Antibody Fv mutants against an RNA-binding protein from Chitinophagaceae

The target is an RNA-binding protein from Chitinophagaceae, possibly one domain of it: MNIKVSNLNRLTTVQHLLNLFVPFGVVQSVKIVKKDITGRSQGTGYVKMDRFSGNSAINGLNYFRFMNFYIEVSEAPM
The starting antibody Fv, heavy chain then light chain, each numbered sequentially: VH: EVQLQQSGPELVKPGASVKISCKASGYGSTQGDINWMKQSPEKSLEWIGEIDISDGKTTDNQKFKAKATLTVDKSSSTAYMQLKSLTSEDSAVYYCARNLGRYWGQGTSVTVSS VL: DIVLTQSPASLAVSLGQRATISCRASESLVSNGKNRLQWYQQKPGQPPKVLIYAASKLESGVPARFSGSGSGTDFSLNIHPVEEDDIAMYFCQQNATERFTFGGGTKLEIK

Structure prediction before any mutation:
């Protein structure tokens, strides 16, 4: 399943996001979306996990306070 | 499996202080938010403040700044709220919550009797 | 602080009918493109339970007869069809700012 994470602190790295999700299961991939040619983070990331681990992560992490922001975690359409 | 366990009911005299605990368990118990709410009988909820478990930083409602002090013991994943100089107006049920109110403790009843 | 005004204060509805509860905010609850409003159900002796987040999104495990709508400053909670298990207090809450506030609550009864 593909998981969308939004309202991330702009300082959140791939490693931060990986560490956040690993307690729920095997993380297949992690990426942070860049807005433009500057490479600056848009506060959005994507995590791929199996469906069981991904549903557990969504339940545990939706509205979790991470790096001073309440993050939003949901299943992405694609 | 995120859970919040609060300390038991308190019956106290006016002028006393009380310290309510809220132990977090499950994922993320060493970080994240604890929000505190007051609910007087037959009344809506009032937000008291928020504490970050990882660094102990607070955001306080000014109405409660002189009344309530929020602290945390990260090693036990336990947040505390101390209420001081108690009056009958402080009689209420106090709740802790995480993930913006997606998880709540069971509540702690505080009764201030004259 | 953002003031939330709920109406009505109490509501009596027949089983199987629709209950509608209004929440009006003193200023817009839009933050980062989302309406930052939650709806809670509270039964006697229990903590509040979230039903709806982001104004219209159903919390996991909440029956589909609950729905939320509205944007900006005007929001509604709908319960259709009303069941006996829905007898409770209902609150709206904003998290558009760091200083959370709650509506005054609505008591739902079966007539």
């Amino acid at each position: 399943m593909n998981i969308k994470v939004s309202n991330l602190n702009r300082l959140t790295t791939v490693q931060h996001l990986l560490n956040l999700f690993v307690p729920f299961g095997v993380v297949q991939s992690v990426k942070i979306v860049k807005k433009d040619i500057t490479g600056r983070s848009q506060g959005t990331g994507y995590v791929k996990m199996d469906r069981f681990s991904g549903n557990s992560a969504i339940n545990g992490l939706n509205y979790f306070r991470f790096m001073n922001f309440y993050i939003e975690v949901s299943e992405a359409p694609m | 499996e995120v859970q919040l366990q609060q300390s038991g009911p308190e019956l106290v005299k006016p002028g006393a202080s009380v310290k309510i605990s809220c132990k977090a368990s499950g994922y993320g118990s060493t970080q994240g938010d604890i929000n505190w709410m007051k609910q007087s009988p037959e009344k809506s909820l009032e937000w008291i403040g928020e504490i970050d478990i990882s660094d102990g930083k607070t955001t306080d409602n000014q109405k409660f700044k002189a009344k309530a002090t929020l602290t945390v013991d990260k090693s036990s994943s336990t947040a505390y709220m101390q209420l001081k100089s108690l009056t009958s107006e402080d009689s209420a049920v106090y709740y802790c919550a995480r993930n913006l109110g997606r998880y709540w403790g069971q509540g702690t009843s505080v009764t201030v009797s004259s | 602080d953002i003031v939330l005004t709920q109406s009505p204060a109490s509501l009596a509805v027949s089983l199987g009918q629709r209950a509608t509860i209004s929440c009006r905010a003193s200023e817009s609850l839009v933050s980062n493109g989302k309406n930052r409003l939650q709806w809670y159900q509270q039964k006697p002796g229990q903590p509040p339970k979230v039903l709806i987040y982001a104004a219209s999104k159903l919390e996991s495990g909440v029956p589909a007869r609950f729905s939320g709508s509205g944007s900006g400053t005007d929001f509604s909670l709908n319960i259709h069809p009303v069941e006996e298990d829905d007898i409770a207090m209902y609150f709206c809450q904003q998290n558009a700012t760091e200083r959370f506030t709650f509506g005054g609550g609505t008591k739902l009864e079966i007539k």
Every structure here is computed, and each change in binding is likewise predicted, not measured.

What happens if light-chain A54, in CDR-L2, becomes the larger, greasier leucine, A54L?
Prediction: the replacement is tolerated, with binding computed to be about the same, so the baseline stays as it is. A54 only grazes target Y63, while L54 packs against Y63 and E72. The extra contact brings no clear gain, perhaps because a nonpolar side chain has little to offer the charged E72.

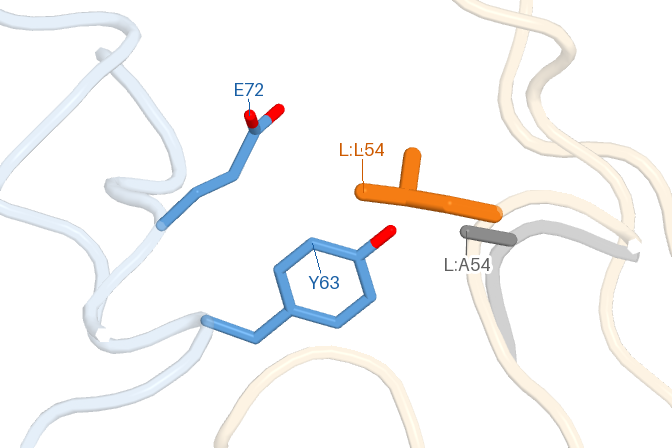
Light-chain A54L in close-up, with the old side chain gray, the new one orange and target residues Y63 and E72 blue. Dashes in these pictures mark polar contacts in a single prediction; only those that persist from model to model count as bonds in the text.

Can a tryptophan stand in for heavy-chain R102, in CDR-H3, as R102W?
Prediction: this mutant is computed to be strongly unfavorable, and the baseline is kept. R102 hydrogen-bonds to target N59, through both its side chain and its backbone, and to the backbone of N62, and it packs on N62 and Y63. With W102 the model finds no placement it trusts, so new contacts can't be read. A likely reason is that tryptophan lacks arginine's charge and most of its hydrogen-bonding capacity.

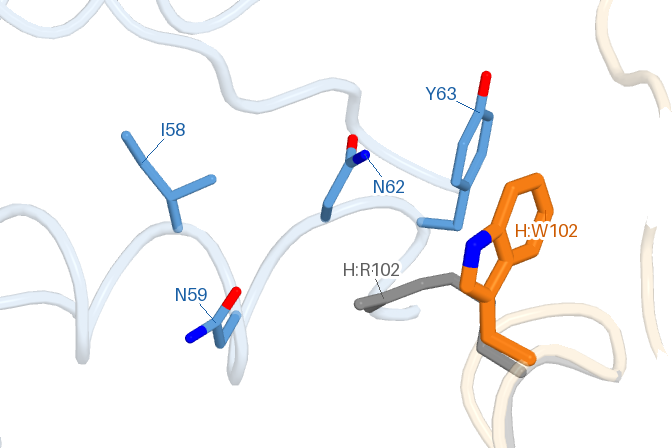
Heavy-chain R102W, shown with target residues I58, N59, N62 and Y63.

Next to it in CDR-H3, how does heavy-chain L100 respond to an aromatic ring, L100F?
Prediction: the replacement is expected to hurt binding badly, and the baseline does not change. L100 packs between target Y63 and Y70, and the model gives no reliable position for F100. Phenylalanine is also nonpolar, so its greater bulk is the likelier problem.

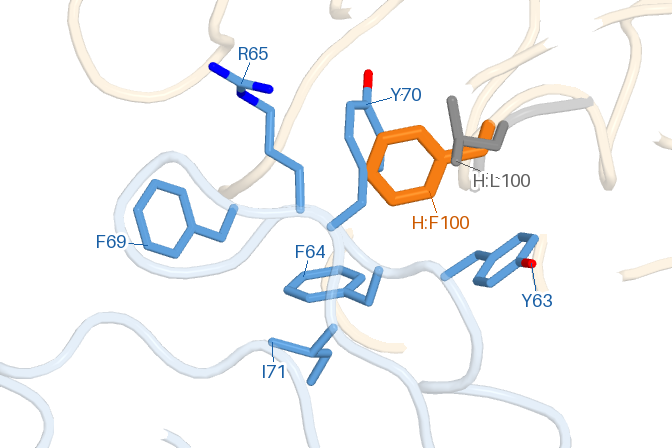
Heavy-chain L100F, the variant laid onto the earlier design's pose, with target residues Y63, F64, R65, F69, Y70 and I71.

What if two light-chain residues change together: Y53M, in the framework, and A96L, in CDR-L3?
Prediction: the pair is computed to be favorable, and this mutant becomes the baseline. M53 packs on target Y63, just as Y53 does, and position 96 has no steady target contact before or after. Heavy-chain E50 even loses its hydrogen bond to Y70. The contacts therefore don't explain the gain, and neither replacement can be given the credit.

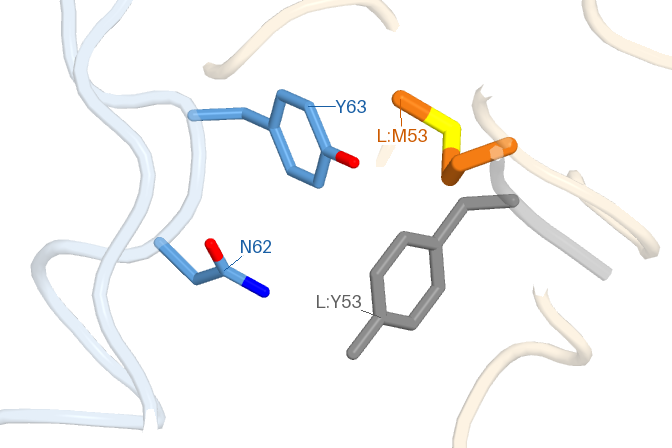
Light-chain Y53M, with target residues N62 and Y63.

Does the new baseline accept heavy-chain G28E, in CDR-H1, along with light-chain M53W?
Prediction: together they are predicted to be severely damaging, so neither is carried forward. G28 barely reaches target F64, and M53 packs on Y63. In the mutant neither new side chain is placed with confidence. The pair adds a negative charge on one chain and a bulky ring on the other, and the result can't say which does the harm.

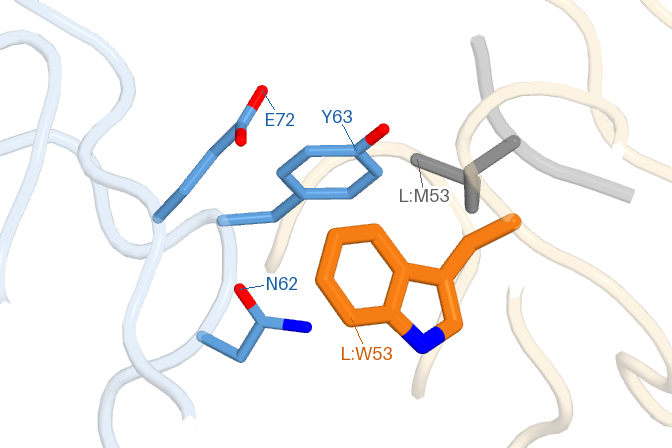
Light-chain M53W, with target residues N62, Y63 and E72.

How much depends on two polar heavy-chain residues, tested as D33A in CDR-H1 and N99H in CDR-H3?
Prediction: the double replacement is tolerated, at about the baseline's level, and the baseline stands. D33 packs on target R65 and Y70 and hydrogen-bonds to Y70; A33 keeps only the R65 packing. H99 still packs on Y63 and F64 and bonds to the backbone of G60, but loses the bond to N62. Meanwhile heavy-chain E50 gains a hydrogen bond to Y70, which may offset part of the loss.

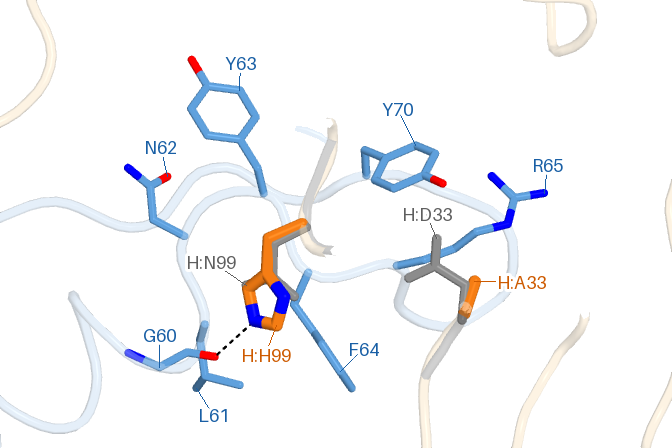
Heavy-chain N99H and D33A, with target residues G60, L61, N62, Y63, F64, R65 and Y70.

Can heavy-chain Y27, in CDR-H1, give up its ring and hydroxyl for proline, Y27P?
Prediction: yes, the change is computed to be advantageous, and P27 joins the baseline. Both side chains pack on target P23 and F24, so the contact list doesn't account for the improvement. What it does show is that a compact, nonpolar residue suits this greasy patch.

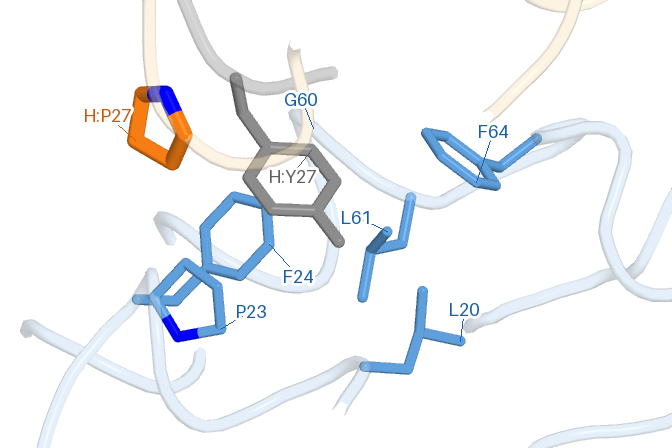
Heavy-chain Y27P, with target residues L20, P23, F24, G60, L61 and F64.

One position along, what does asparagine do in place of glycine, heavy-chain G28N?
Prediction: this replacement is expected to help, and the mutant is the new baseline. G28 makes only slight contact with target P23, F24 and F64, whereas N28 packs properly on F64. Heavy-chain E50 also regains its hydrogen bond to Y70. The likely benefit is a modest, uncharged side chain where glycine offers none.

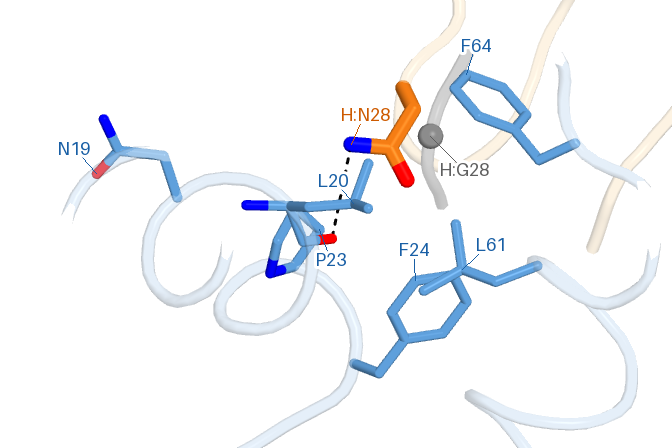
Heavy-chain G28N, with target residues N19, L20, P23, F24, L61 and F64.

Would aromatic rings serve at heavy-chain D33, in CDR-H1, and light-chain K34, in CDR-L1, as D33W and K34Y?
Prediction: the combination is computed to be unfavorable, and the baseline is retained. W33 still packs on target R65 but no longer on Y70. Y34 merely brushes E72, where K34 packs and forms a salt bridge. Heavy-chain N35 also loses its hydrogen bond to Y70. Swapping charged side chains for uncharged ones probably costs pairing with E72, though the two effects can't be separated.

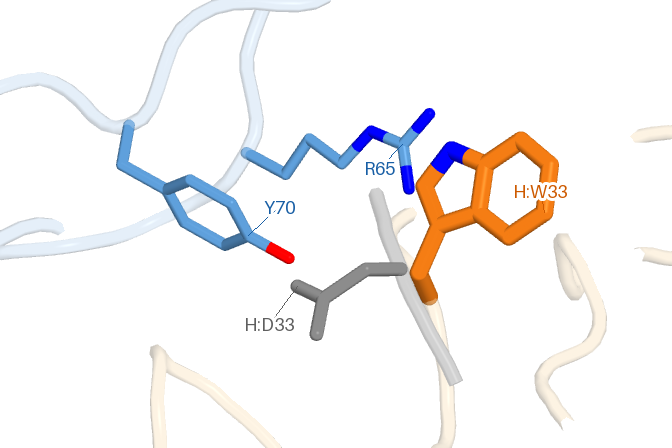
Heavy-chain D33W, with target residues R65 and Y70.

What follows from a positive charge at heavy-chain Q31, in CDR-H1, with a tyrosine back at light-chain 53: Q31K and M53Y?
Prediction: the pair is tolerated, with no real change, and the baseline remains. K31 packs on target F64, as Q31 does, and also reaches F66. Y53 packs on Y63 just as M53 does. Heavy-chain D52 gains a salt bridge with R65, yet these additions bring no computed advantage.

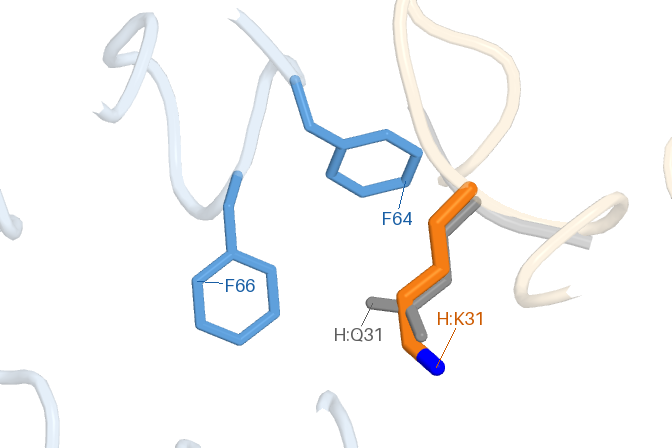
Heavy-chain Q31K, with target residues F64 and F66.

Is there room for even a small side chain at heavy-chain G32, in CDR-H1, as G32S?
Prediction: the replacement is expected to hurt a great deal, and the baseline is unchanged. Position 32 itself makes only faint contact with the target, but its neighbors shift. Q31 no longer packs on F64, E50 no longer packs on R65, and D33 trades its packing on Y70 for a salt bridge with R65. Glycine's lack of a side chain may be what lets this loop sit correctly.

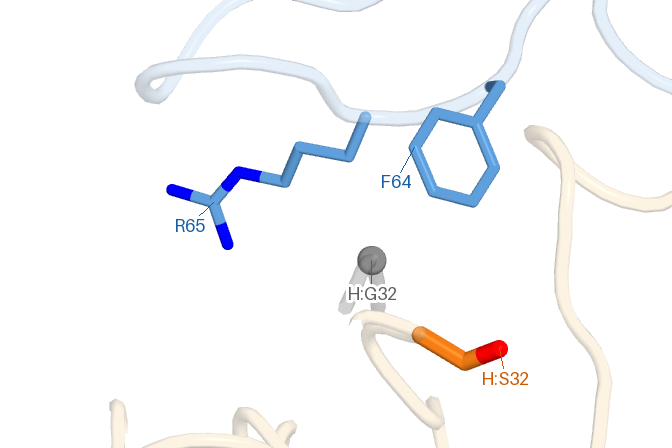
Heavy-chain G32S, with target residues F64 and R65.

Does light-chain R36, in CDR-L1, have to be arginine, or will lysine do, R36K?
Prediction: lysine is tolerated, at about the same computed level, and the baseline keeps its arginine. R36 forms a salt bridge with target E72, while K36 has no steady contact. Since losing it costs so little, this salt bridge probably adds little, perhaps because light-chain K34 also pairs with E72.

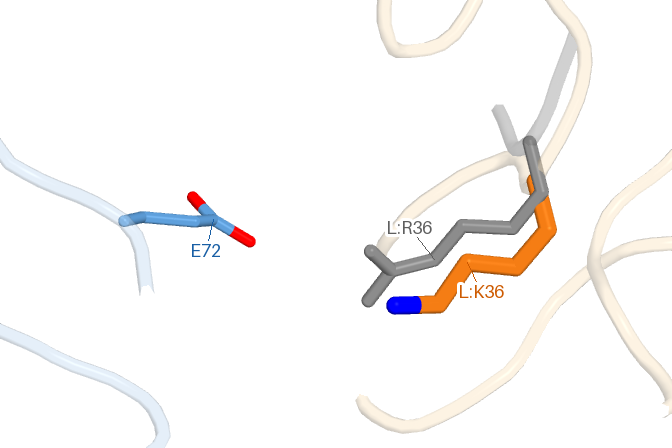
Light-chain R36K, with target residue E72.

What if heavy-chain Q31 becomes purely nonpolar, Q31V?
Prediction: the mutant is computed to be unfavorable and is not carried forward. V31 packs on target F64 as Q31 does, so that contact isn't the difference. Heavy-chain E50 loses its hydrogen bond to Y70. The missing polar group at position 31 may matter, but the contacts don't settle it.

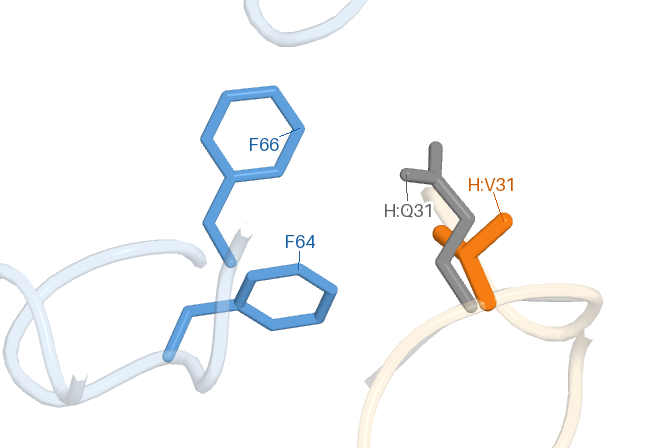
Heavy-chain Q31V, with target residues F64 and F66.

Does phenylalanine at heavy-chain 100 fare differently beside a light-chain arginine, L100F with K34R?
Prediction: the pair is predicted to be damaging, and the baseline holds. On paper the main contacts survive: F100 packs on target Y63 and Y70, and R34 keeps both its packing and its salt bridge with E72. Heavy-chain D52 even gains a salt bridge with R65, though light-chain F100 no longer packs on Y70. The bulkier heavy-chain side chain may again fit poorly, but K34R could share the blame.

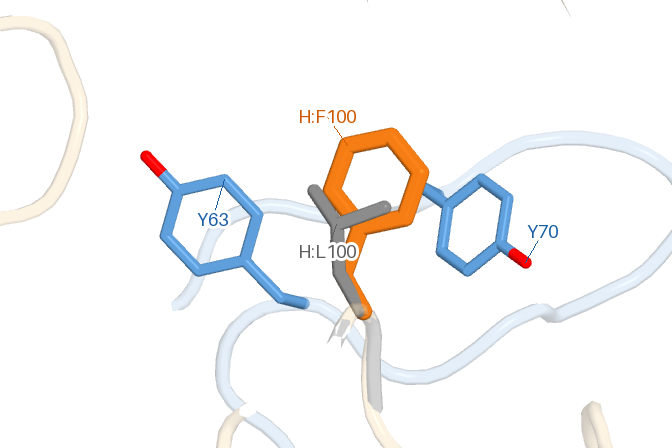
Heavy-chain L100F, with target residues Y63 and Y70.

Can two heavy-chain asparagines become isoleucines, N35I in CDR-H1 and N99I in CDR-H3?
Prediction: this double replacement is expected to hurt, so the baseline stays put. N35 hydrogen-bonds to target Y70, and I35 hardly meets it. I99 still packs on Y63 and F64 but loses the bonds to the backbones of G60 and N62. An isoleucine side chain can't form hydrogen bonds, which is the probable cost, though not one that can be divided between the two positions.

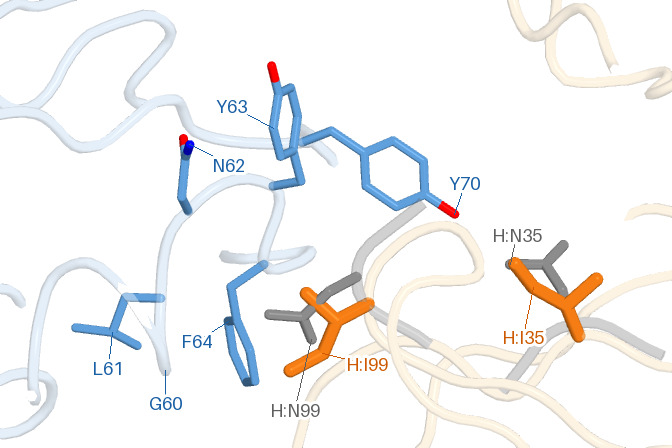
Heavy-chain N99I and N35I, with target residues G60, L61, N62, Y63, F64 and Y70.

And what if CDR-H3 takes a charge and loses bulk side by side, heavy-chain N99K and L100A?
Prediction: the pair is computed to be strongly unfavorable, and the baseline is kept. N99 bonds to the backbones of target G60 and N62 and packs on Y63 and F64; L100 packs on Y63 and Y70. The mutant's pose is too uncertain to show what replaces these contacts. Alanine is probably too small to fill leucine's place, but lysine's part can't be ruled out.

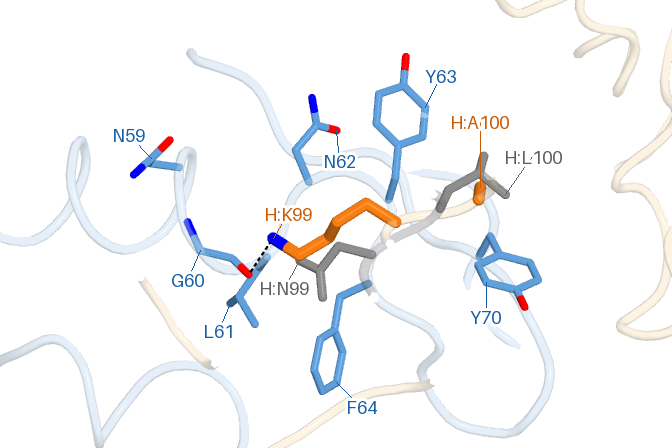
Heavy-chain N99K and L100A, with target residues N59, G60, L61, N62, Y63, F64 and Y70.

The best design carries heavy-chain Y27P and G28N with light-chain Y53M and A96L, and is predicted to bind far better than the start: VH: EVQLQQSGPELVKPGASVKISCKASGPNSTQGDINWMKQSPEKSLEWIGEIDISDGKTTDNQKFKAKATLTVDKSSSTAYMQLKSLTSEDSAVYYCARNLGRYWGQGTSVTVSS VL: DIVLTQSPASLAVSLGQRATISCRASESLVSNGKNRLQWYQQKPGQPPKVLIMAASKLESGVPARFSGSGSGTDFSLNIHPVEEDDIAMYFCQQNLTERFTFGGGTKLEIK

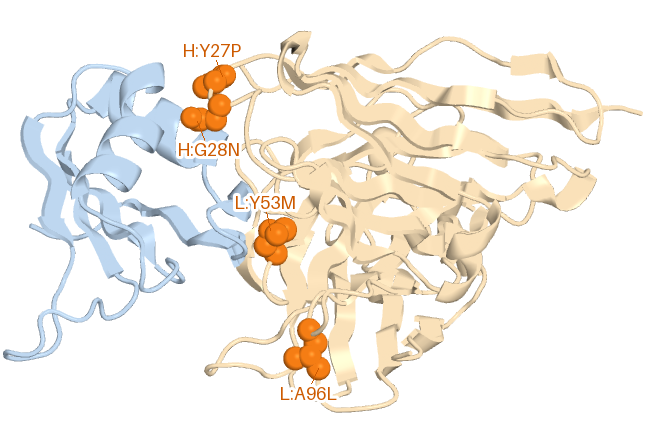
The whole final complex, target pale blue and binder pale orange, with the side chains that differ from the start as orange spheres.

What do the predictions favor against this target? Heavy-chain CDR-H3 carries much of the interface. Position 102 wants arginine, for its hydrogen bonds around N59 and N62. Position 100 wants leucine: phenylalanine does poorly both times, and alanine fails in company with N99K. Position 99 favors a side chain that can hydrogen-bond and also pack; histidine is tolerated alongside D33A, while isoleucine and lysine appear only in losing pairs.

In CDR-H1, a compact nonpolar residue suits position 27, beside P23 and F24, and asparagine suits position 28, beside F64. Glycine should stay at 32. Position 31 favors a polar side chain over valine. N35 is best left to bond with Y70, though its own share is untested. D33 looks less critical, since alanine is tolerated there alongside N99H.

On the light chain, a positive charge at 34 matches E72, although no replacement there is tested alone. Position 36 is more forgiving. Position 53 accepts methionine or tyrosine against Y63, and tryptophan is doubtful. The main things to avoid are extra bulk at heavy-chain 100, any side chain at heavy-chain 32, and the loss of polar groups that bond to the target.